An arginine on a helix of the target, a restriction endonuclease from Bacteroidota (possibly just one domain of it), sits at the heart of this site, with an acidic stretch on one side and a partly hydrophobic helix on the other. The binder is an antibody Fv with a heavy chain (HC) and a light chain (LC), each numbered sequentially. The structures and all effects on binding are a prediction model's presumably reasonable guesses, not measurements.

Target: MKNPKWHRTEIILALELYFDSNRGSIDAKNPKIIELSEVLNALPLFMDRPDTEKFRNPNGVSLKLSNFLAIDPTHNGRGMSSYSKLDKEIFEEFVDDKRRLKEMANHIKQSIKTL

Starting design: VH: EVQLQESGPSLVKPSQTLSLTCSVTGDSVRDRGASWIRKFPGNKLEYMGYIGKSGTTVYHPSLKSRISITRDTSKNQYYLQLNSVTTEDTATYYCASPSVDVWGAGTTVTVSS VL: DIVLTQSPATLSVTPGDSVSLSCRASQSVLNFLHWYQQKSHESPRLLIKYASESVSGIPSRFSGSGSGTDFTLSINSVETEDFGMYFCQQDILKPYTFGGGTKLEIK

Here is the predicted structure of the unmutated complex.
Amino acid sequence: MKNPKWHRTEIILALELYFDSNRGSIDAKNPKIIELSEVLNALPLFMDRPDTEKFRNPNGVSLKLSNFLAIDPTHNGRGMSSYSKLDKEIFEEFVDDKRRLKEMANHIKQSIKTL
Amino acid sequence: EVQLQESGPSLVKPSQTLSLTCSVTGDSVRDRGASWIRKFPGNKLEYMGYIGKSGTTVYHPSLKSRISITRDTSKNQYYLQLNSVTTEDTATYYCASPSVDVWGAGTTVTVSS
Amino acid sequence: DIVLTQSPATLSVTPGDSVSLSCRASQSVLNFLHWYQQKSHESPRLLIKYASESVSGIPSRFSGSGSGTDFTLSINSVETEDFGMYFCQQDILKPYTFGGGTKLEIK
């Protein structure tokens, strides 16, 4: 009864929020994290969602952003998060190319046609 | 306008290493990475991998054990190395911008004894 | 790997005809589907990016549509310089993949 692993496009969206200077705190009550949760749920990527209430909910999004804290060499925290190889690959792909990150994130959001 | 040009041997023997160079010219340095793509006889295209602006590489899983993509940023050059080639590696090899919107002219490599 | 299936494999037309080329993905690629043209003895040329966005320098007779798994490249009033190979490509998931191509040829 486990929800699917994060898709590359979902990680790109989370990473764009992670680098957003106006992101705010990484917690489930942050309005930007709640908004991202709604965007992720709108993506037509996973037709079978064994646990719809926990699928990419704000707690899950907050945890994903915490994974980037553990990866980010500029973050002075101790990082307790378990992160995937894909999380690290995508972080490294975009850390020095944030303009491309924003472009790709915008195209992902535009594909939904709901926001 | 960014231009890319592949160079290297046109004939390589089986089990040897294929080494190609991609030289980048023009007045744009916006994309400081490169992609490598090959086209097999029969018009099948395969994305082999890329090297990003930060130097991070990503490779096609089927090539991971044999491929190396590197760069020399002072020369504006990118390199493809493919080890232990077989006749199935006969293809036209292209370098391209990371977004694959600009392609080099291509260089045909035959793997034959 | 995401498989892109292009159809038809060959499309024979007379200049002036309007045509549609199909690309179907084995799973959703959202709008991360791009179209390339390759003429004999030339490198591929990007025609359409992100399913439907125009590319500078590409004639307006080329257009793209679709999202998710089903995509179409349309050529309104084919010209003689349009004959050649057409490929779709996805960059939503690694490895990035290409379709098998559609050959557009003179009837």

That arginine is R8. Binder residues carry HC or LC, and unprefixed residues belong to the target. Each trial is compared with the baseline, the best design so far.

Q: What comes of HC S54N + LC E53T + LC K94Y?

A: The trio badly underperforms in silico, with no reliable pose. HC S54 (CDR-H2) only grazes E92 and D96, but LC E53 (CDR-L2) hydrogen-bonds to H107 and LC K94 (CDR-L3) forms a salt bridge with E93. Removing those charges may be the cost.

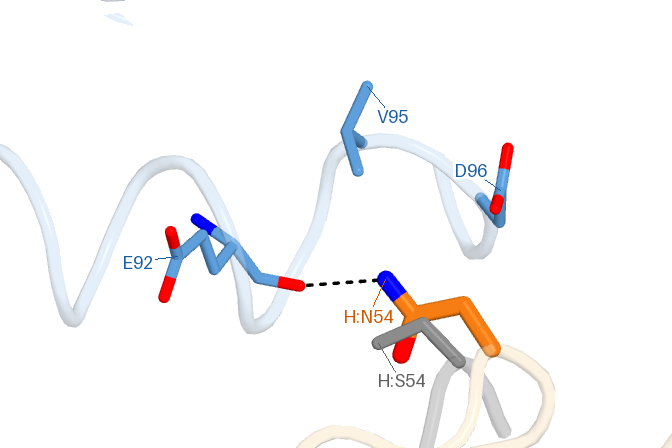
HC S54N near E92, V95 and D96, with the old side chain gray, the new one orange and target residues blue. Only one of the repeated predictions is pictured each time, with dashes for its possible hydrogen bonds; the text goes by what most predictions agree on, which may be fewer bonds.

Q: How does LC Y50E fare?

A: It is expected to reduce affinity sharply, and the pose becomes uncertain. This CDR-L2 tyrosine packs against H107. Glutamate offers no ring and puts a negative charge near E103.

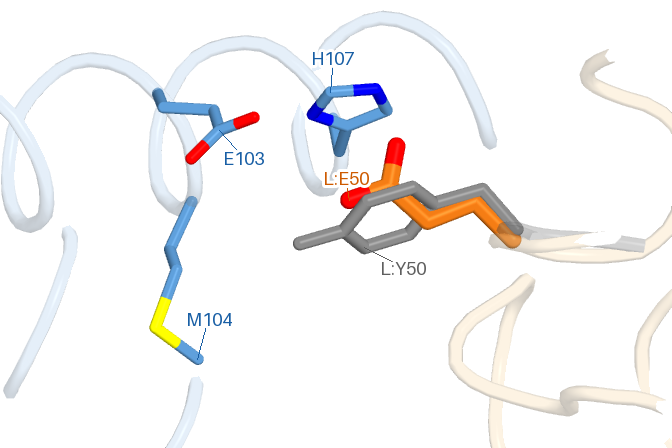
LC Y50E, laid onto the earlier design's pose, with E103, M104 and H107.

Q: And LC Y50Q?

A: It too falls far short in silico and has no dependable pose. Glutamine is neutral, so charge alone cannot explain both results. The likelier common cause is losing the ring against H107.

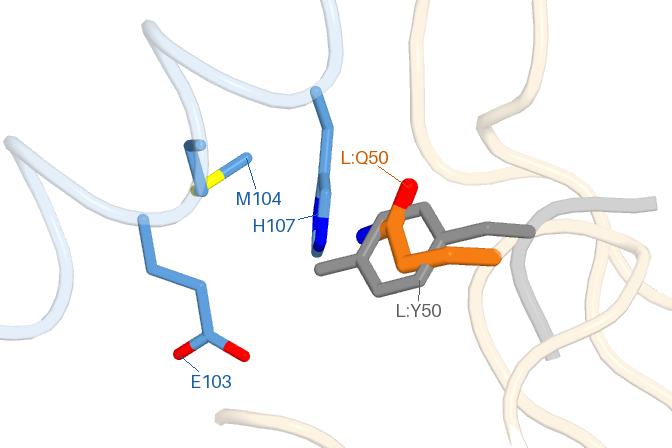
LC Y50Q beside E103, M104 and H107.

Q: What about HC S54N + LC L30T?

A: A large drop in affinity is expected, with binding geometry unresolved. LC L30 (CDR-L1) rests on P44 and S111, which a shorter, more polar threonine may cover poorly. The accompanying asparagine could also contribute.

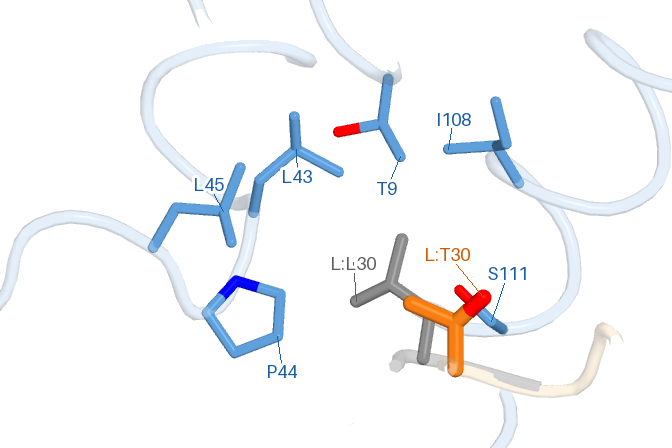
LC L30T among T9, L43, P44, L45, I108 and S111.

Q: What follows from HC Y50F + LC L30I?

A: The pair underperforms heavily in silico and cannot be placed confidently. HC Y50 (CDR-H2), which lies against E93, loses its hydroxyl, while LC L30 by P44 gets a branch nearer the backbone. Both edits are conservative, and either could be responsible.

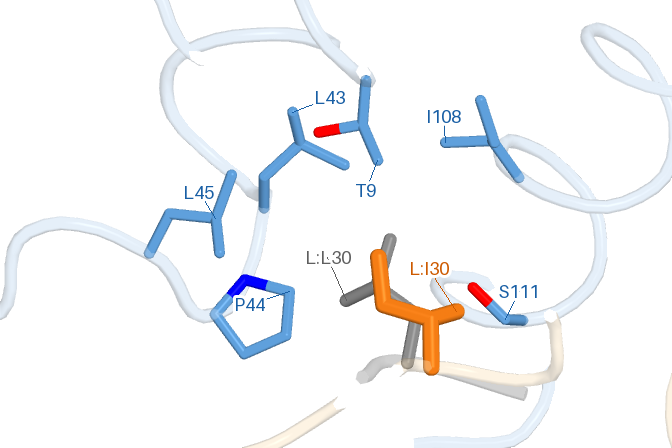
LC L30I among T9, L43, P44, L45, I108 and S111.

Q: Where does HC T56S + LC I92A lead?

A: To much weaker predicted affinity and no settled pose. HC T56 (CDR-H2) contacts E92, while LC I92 (CDR-L3) leans on T9 and hydrogen-bonds to R8 through its backbone. Alanine keeps that backbone, so trimmed packing at either position is a plausible cause.

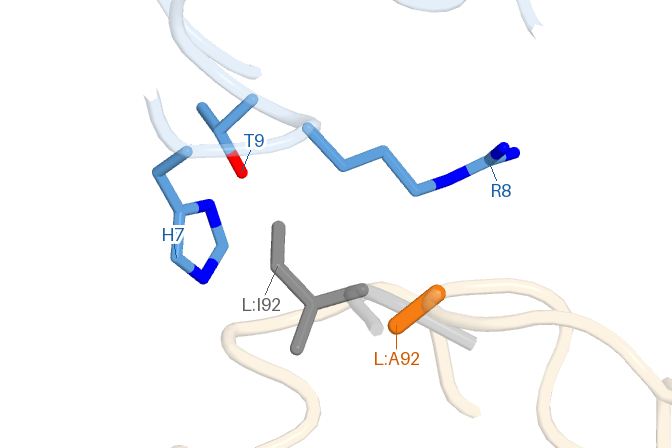
LC I92A beside H7, R8 and T9.

Q: What does LC F32M do?

A: It is expected to enhance affinity greatly and becomes the baseline. The CDR-L1 phenylalanine touches M104, H107 and I108; methionine keeps M104 and I108. Meanwhile LC Y50 reaches M104, HC S99 meets R100, and HC S54 hydrogen-bonds to E92. A slimmer, flexible hydrophobe may let both chains seat better.

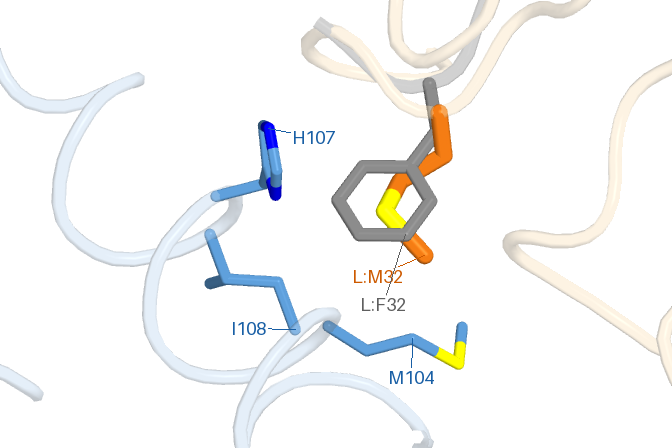
LC F32M against M104, H107 and I108.

Q: How does HC K53L + HC S54N + HC S99T compare?

A: It underperforms in silico. In CDR-H2, leucine gives up the lysine's contact with acidic D96, and asparagine bonds to the backbone of E92, the residue serine already bonded. The CDR-H3 threonine stays on R100. LC M32 and LC Y50 both leave M104, and HC R30 nears the like-charged R99, suggesting a less favorable seating.

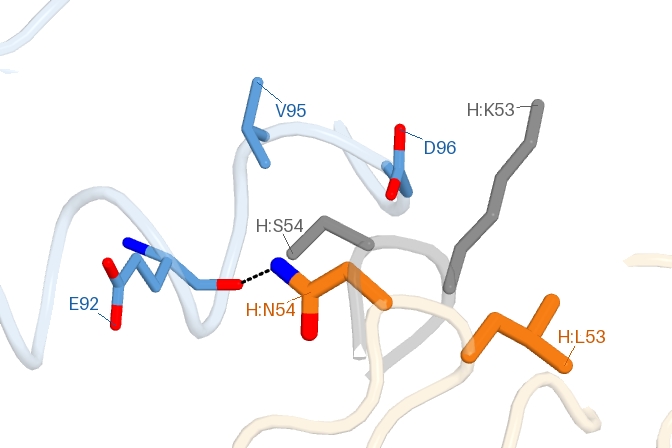
HC S54N and HC K53L near E92, V95 and D96.

Q: What happens with LC S28E + LC K94R?

A: The pair outperforms in silico and is carried forward. Still close to R8, the arginine forms salt bridges with both E89 and E93, where lysine reached only E93. The CDR-L1 glutamate merely brushes P44 and L45. LC N31 gains S111, though HC hydrogen bonds to E92 and packing on R100 are lost. Arginine's broad charged group is the likelier contributor, but it is not tested alone.

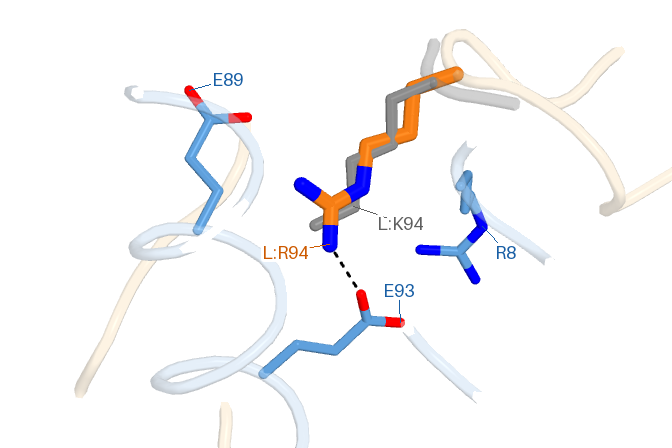
LC K94R with R8, E89 and E93.

Q: What is the effect of HC A34W + LC E28S?

A: Affinity is expected to fall steeply. Restoring serine removes only a faint touch on P44 and L45, and neither residue at HC 34 (CDR-H1) steadily contacts the target. The contacts do not explain this result; tryptophan might crowd the antibody's own interior.

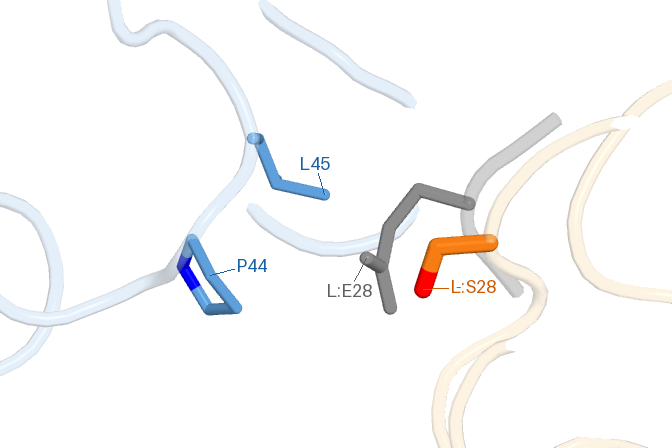
LC E28S near P44 and L45.

Q: And HC K53Y + LC N31D + LC Y96R?

A: This set underperforms by a wide margin in silico. The tyrosine packs on V95 and D96 but loses lysine's hydrogen bond to the D96 backbone. The CDR-L1 aspartate still bonds to H107 but leaves S111. The CDR-L3 arginine trades contact with R8 for a salt bridge to E93, and sits near positive R100. LC L30 also slips off T9 and L45. A new salt bridge does not guarantee a better design.

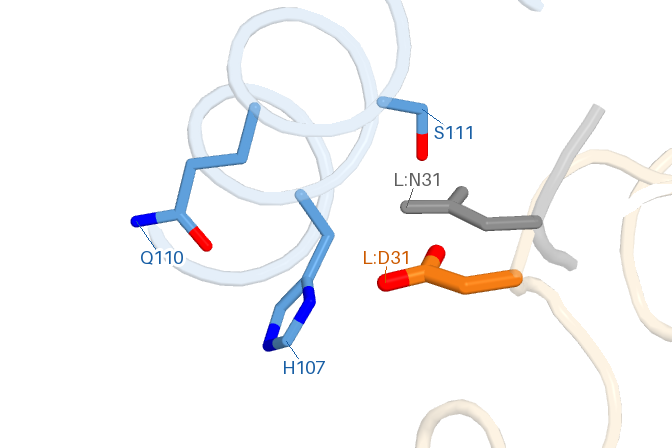
LC N31D beside H107, Q110 and S111.

Q: What does HC S99T do alone?

A: Predicted affinity is essentially unchanged, so the baseline stays. Threonine's extra methyl turns a glancing touch on R100 into packing, and LC M32 regains M104, to no evident benefit. This suggests that its earlier companions, HC K53L + HC S54N, carried that trial's loss.

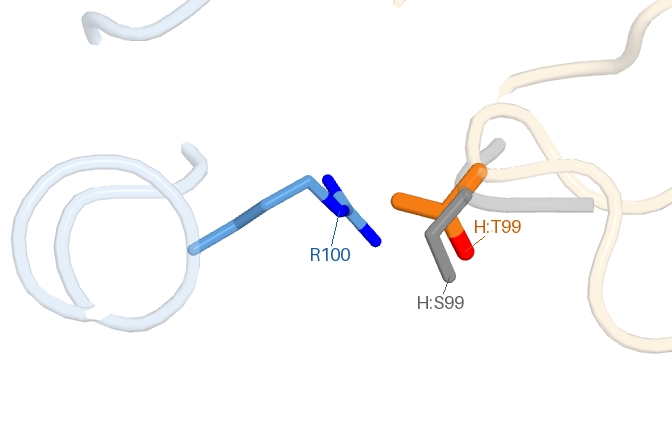
HC S99T next to R100.

Q: How about HC T56G + LC Y50N + LC D91V?

A: A marked reduction in affinity is expected, and no trustworthy pose emerges. Glycine removes the side chain on E92, asparagine removes the ring on E103 and H107, and valine removes a CDR-L3 negative charge at the edge of R8 and M104. Judging by the single edits at LC Y50, losing that ring could suffice.

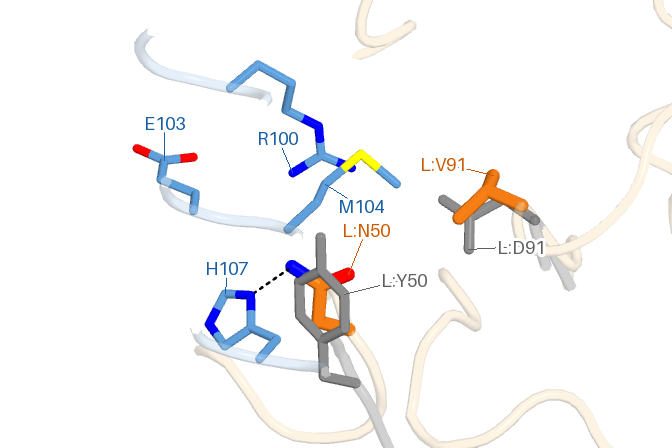
LC Y50N and LC D91V near R100, E103, M104 and H107.

Q: What results from LC L30N + LC Y96F?

A: The pair strongly underperforms in silico. Leucine packs on T9, P44 and L45, whereas polar asparagine only skims P44, I108 and S111. Phenylalanine stays against R8 but, lacking a hydroxyl, loses the hydrogen bonds to R8 and E93. Either loss could matter.

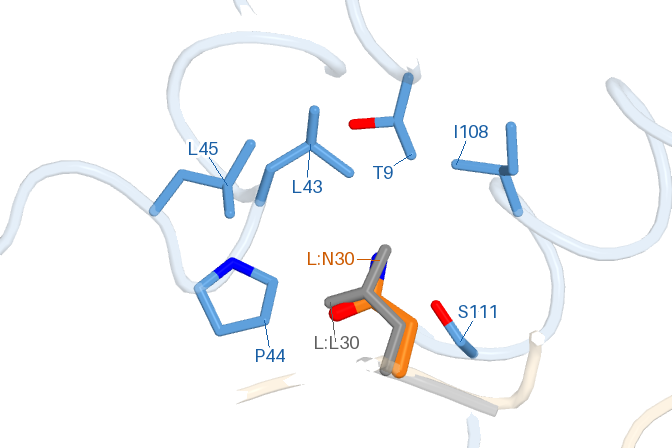
LC L30N among T9, L43, P44, L45, I108 and S111.

Q: What of HC Y50R + LC L30T?

A: It is expected to reduce affinity severely, leaving the pose in doubt. Threonine again replaces the leucine covering T9, P44 and L45. Arginine replaces a tyrosine that hardly meets E93, adding positive charge to a region that already holds R8 and LC R94. Their shares cannot be separated.

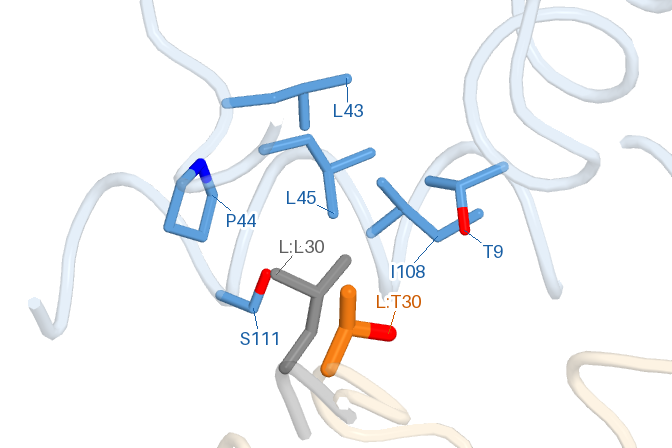
LC L30T among T9, L43, P44, L45, I108 and S111.

Q: How does HC Y50D + LC M32L + LC Y96F turn out?

A: It outperforms in silico and becomes the baseline. The aspartate has no lasting target contact, leucine keeps methionine's packing on I108, and phenylalanine again keeps R8 without the hydrogen bonds. HC T56 bonds to E92, HC V58 meets E89, and LC N31 packs on H107. No single edit can take the credit, but the LC Y96 hydroxyl is dispensable here, which casts suspicion back on LC L30N.

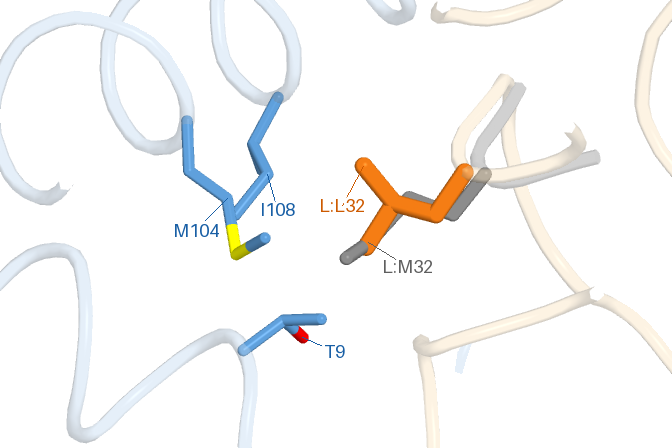
LC M32L with T9, M104 and I108.

Q: What does LC L30P + LC D91V bring?

A: Far lower expected affinity, without a credible pose. Proline replaces the leucine on T9 and P44 and constrains the loop. LC D91 hydrogen-bonds to R8 through its backbone, which valine could also do, but the nearby negative charge disappears. Either edit might unseat its loop.

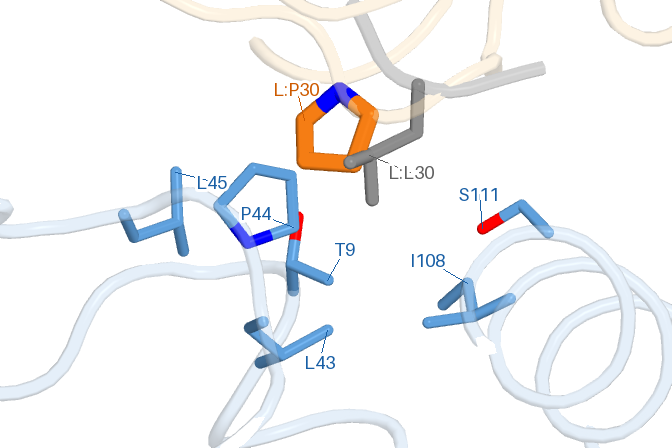
LC L30P among T9, L43, P44, L45, I108 and S111.

The best design overall carries HC Y50D + LC S28E + LC F32L + LC K94R + LC Y96F. It far outperforms the start in silico, and its interface is predicted with confidence.

Final design: VH: EVQLQESGPSLVKPSQTLSLTCSVTGDSVRDRGASWIRKFPGNKLEYMGDIGKSGTTVYHPSLKSRISITRDTSKNQYYLQLNSVTTEDTATYYCASPSVDVWGAGTTVTVSS VL: DIVLTQSPATLSVTPGDSVSLSCRASQEVLNLLHWYQQKSHESPRLLIKYASESVSGIPSRFSGSGSGTDFTLSINSVETEDFGMYFCQQDILRPFTFGGGTKLEIK

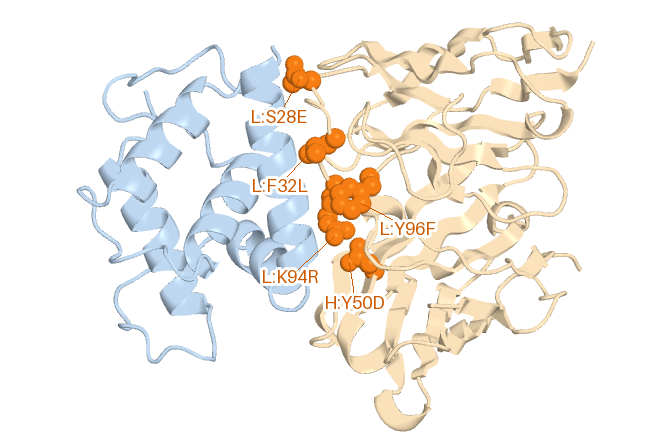
The final complex, with the target pale blue, the binder pale orange and side chains that differ from the start as orange spheres.

So what does this target want? The predictions favor an interface carried mainly by the light chain. Around R8, they favor backbone hydrogen bonds from LC D91 and LC I92, an aromatic ring at LC 96, and arginine at LC 94 to reach E89 and E93. On the helix bearing H107, they favor tyrosine at LC 50 and a non-aromatic hydrophobe, methionine or leucine, at LC 32 against I108, supported by LC N31 and LC E53 bonding to H107 and LC K49 pairing with E103. The heavy chain adds HC K53 on D96 and HC T56 on E92.

The clearest thing to avoid is replacing the LC Y50 ring with a polar side chain lacking one. Leucine also looks worth keeping at LC 30, on T9 and P44: every replacement underperforms in silico, although always alongside another edit. The predictions reward a good fit more consistently than extra contacts.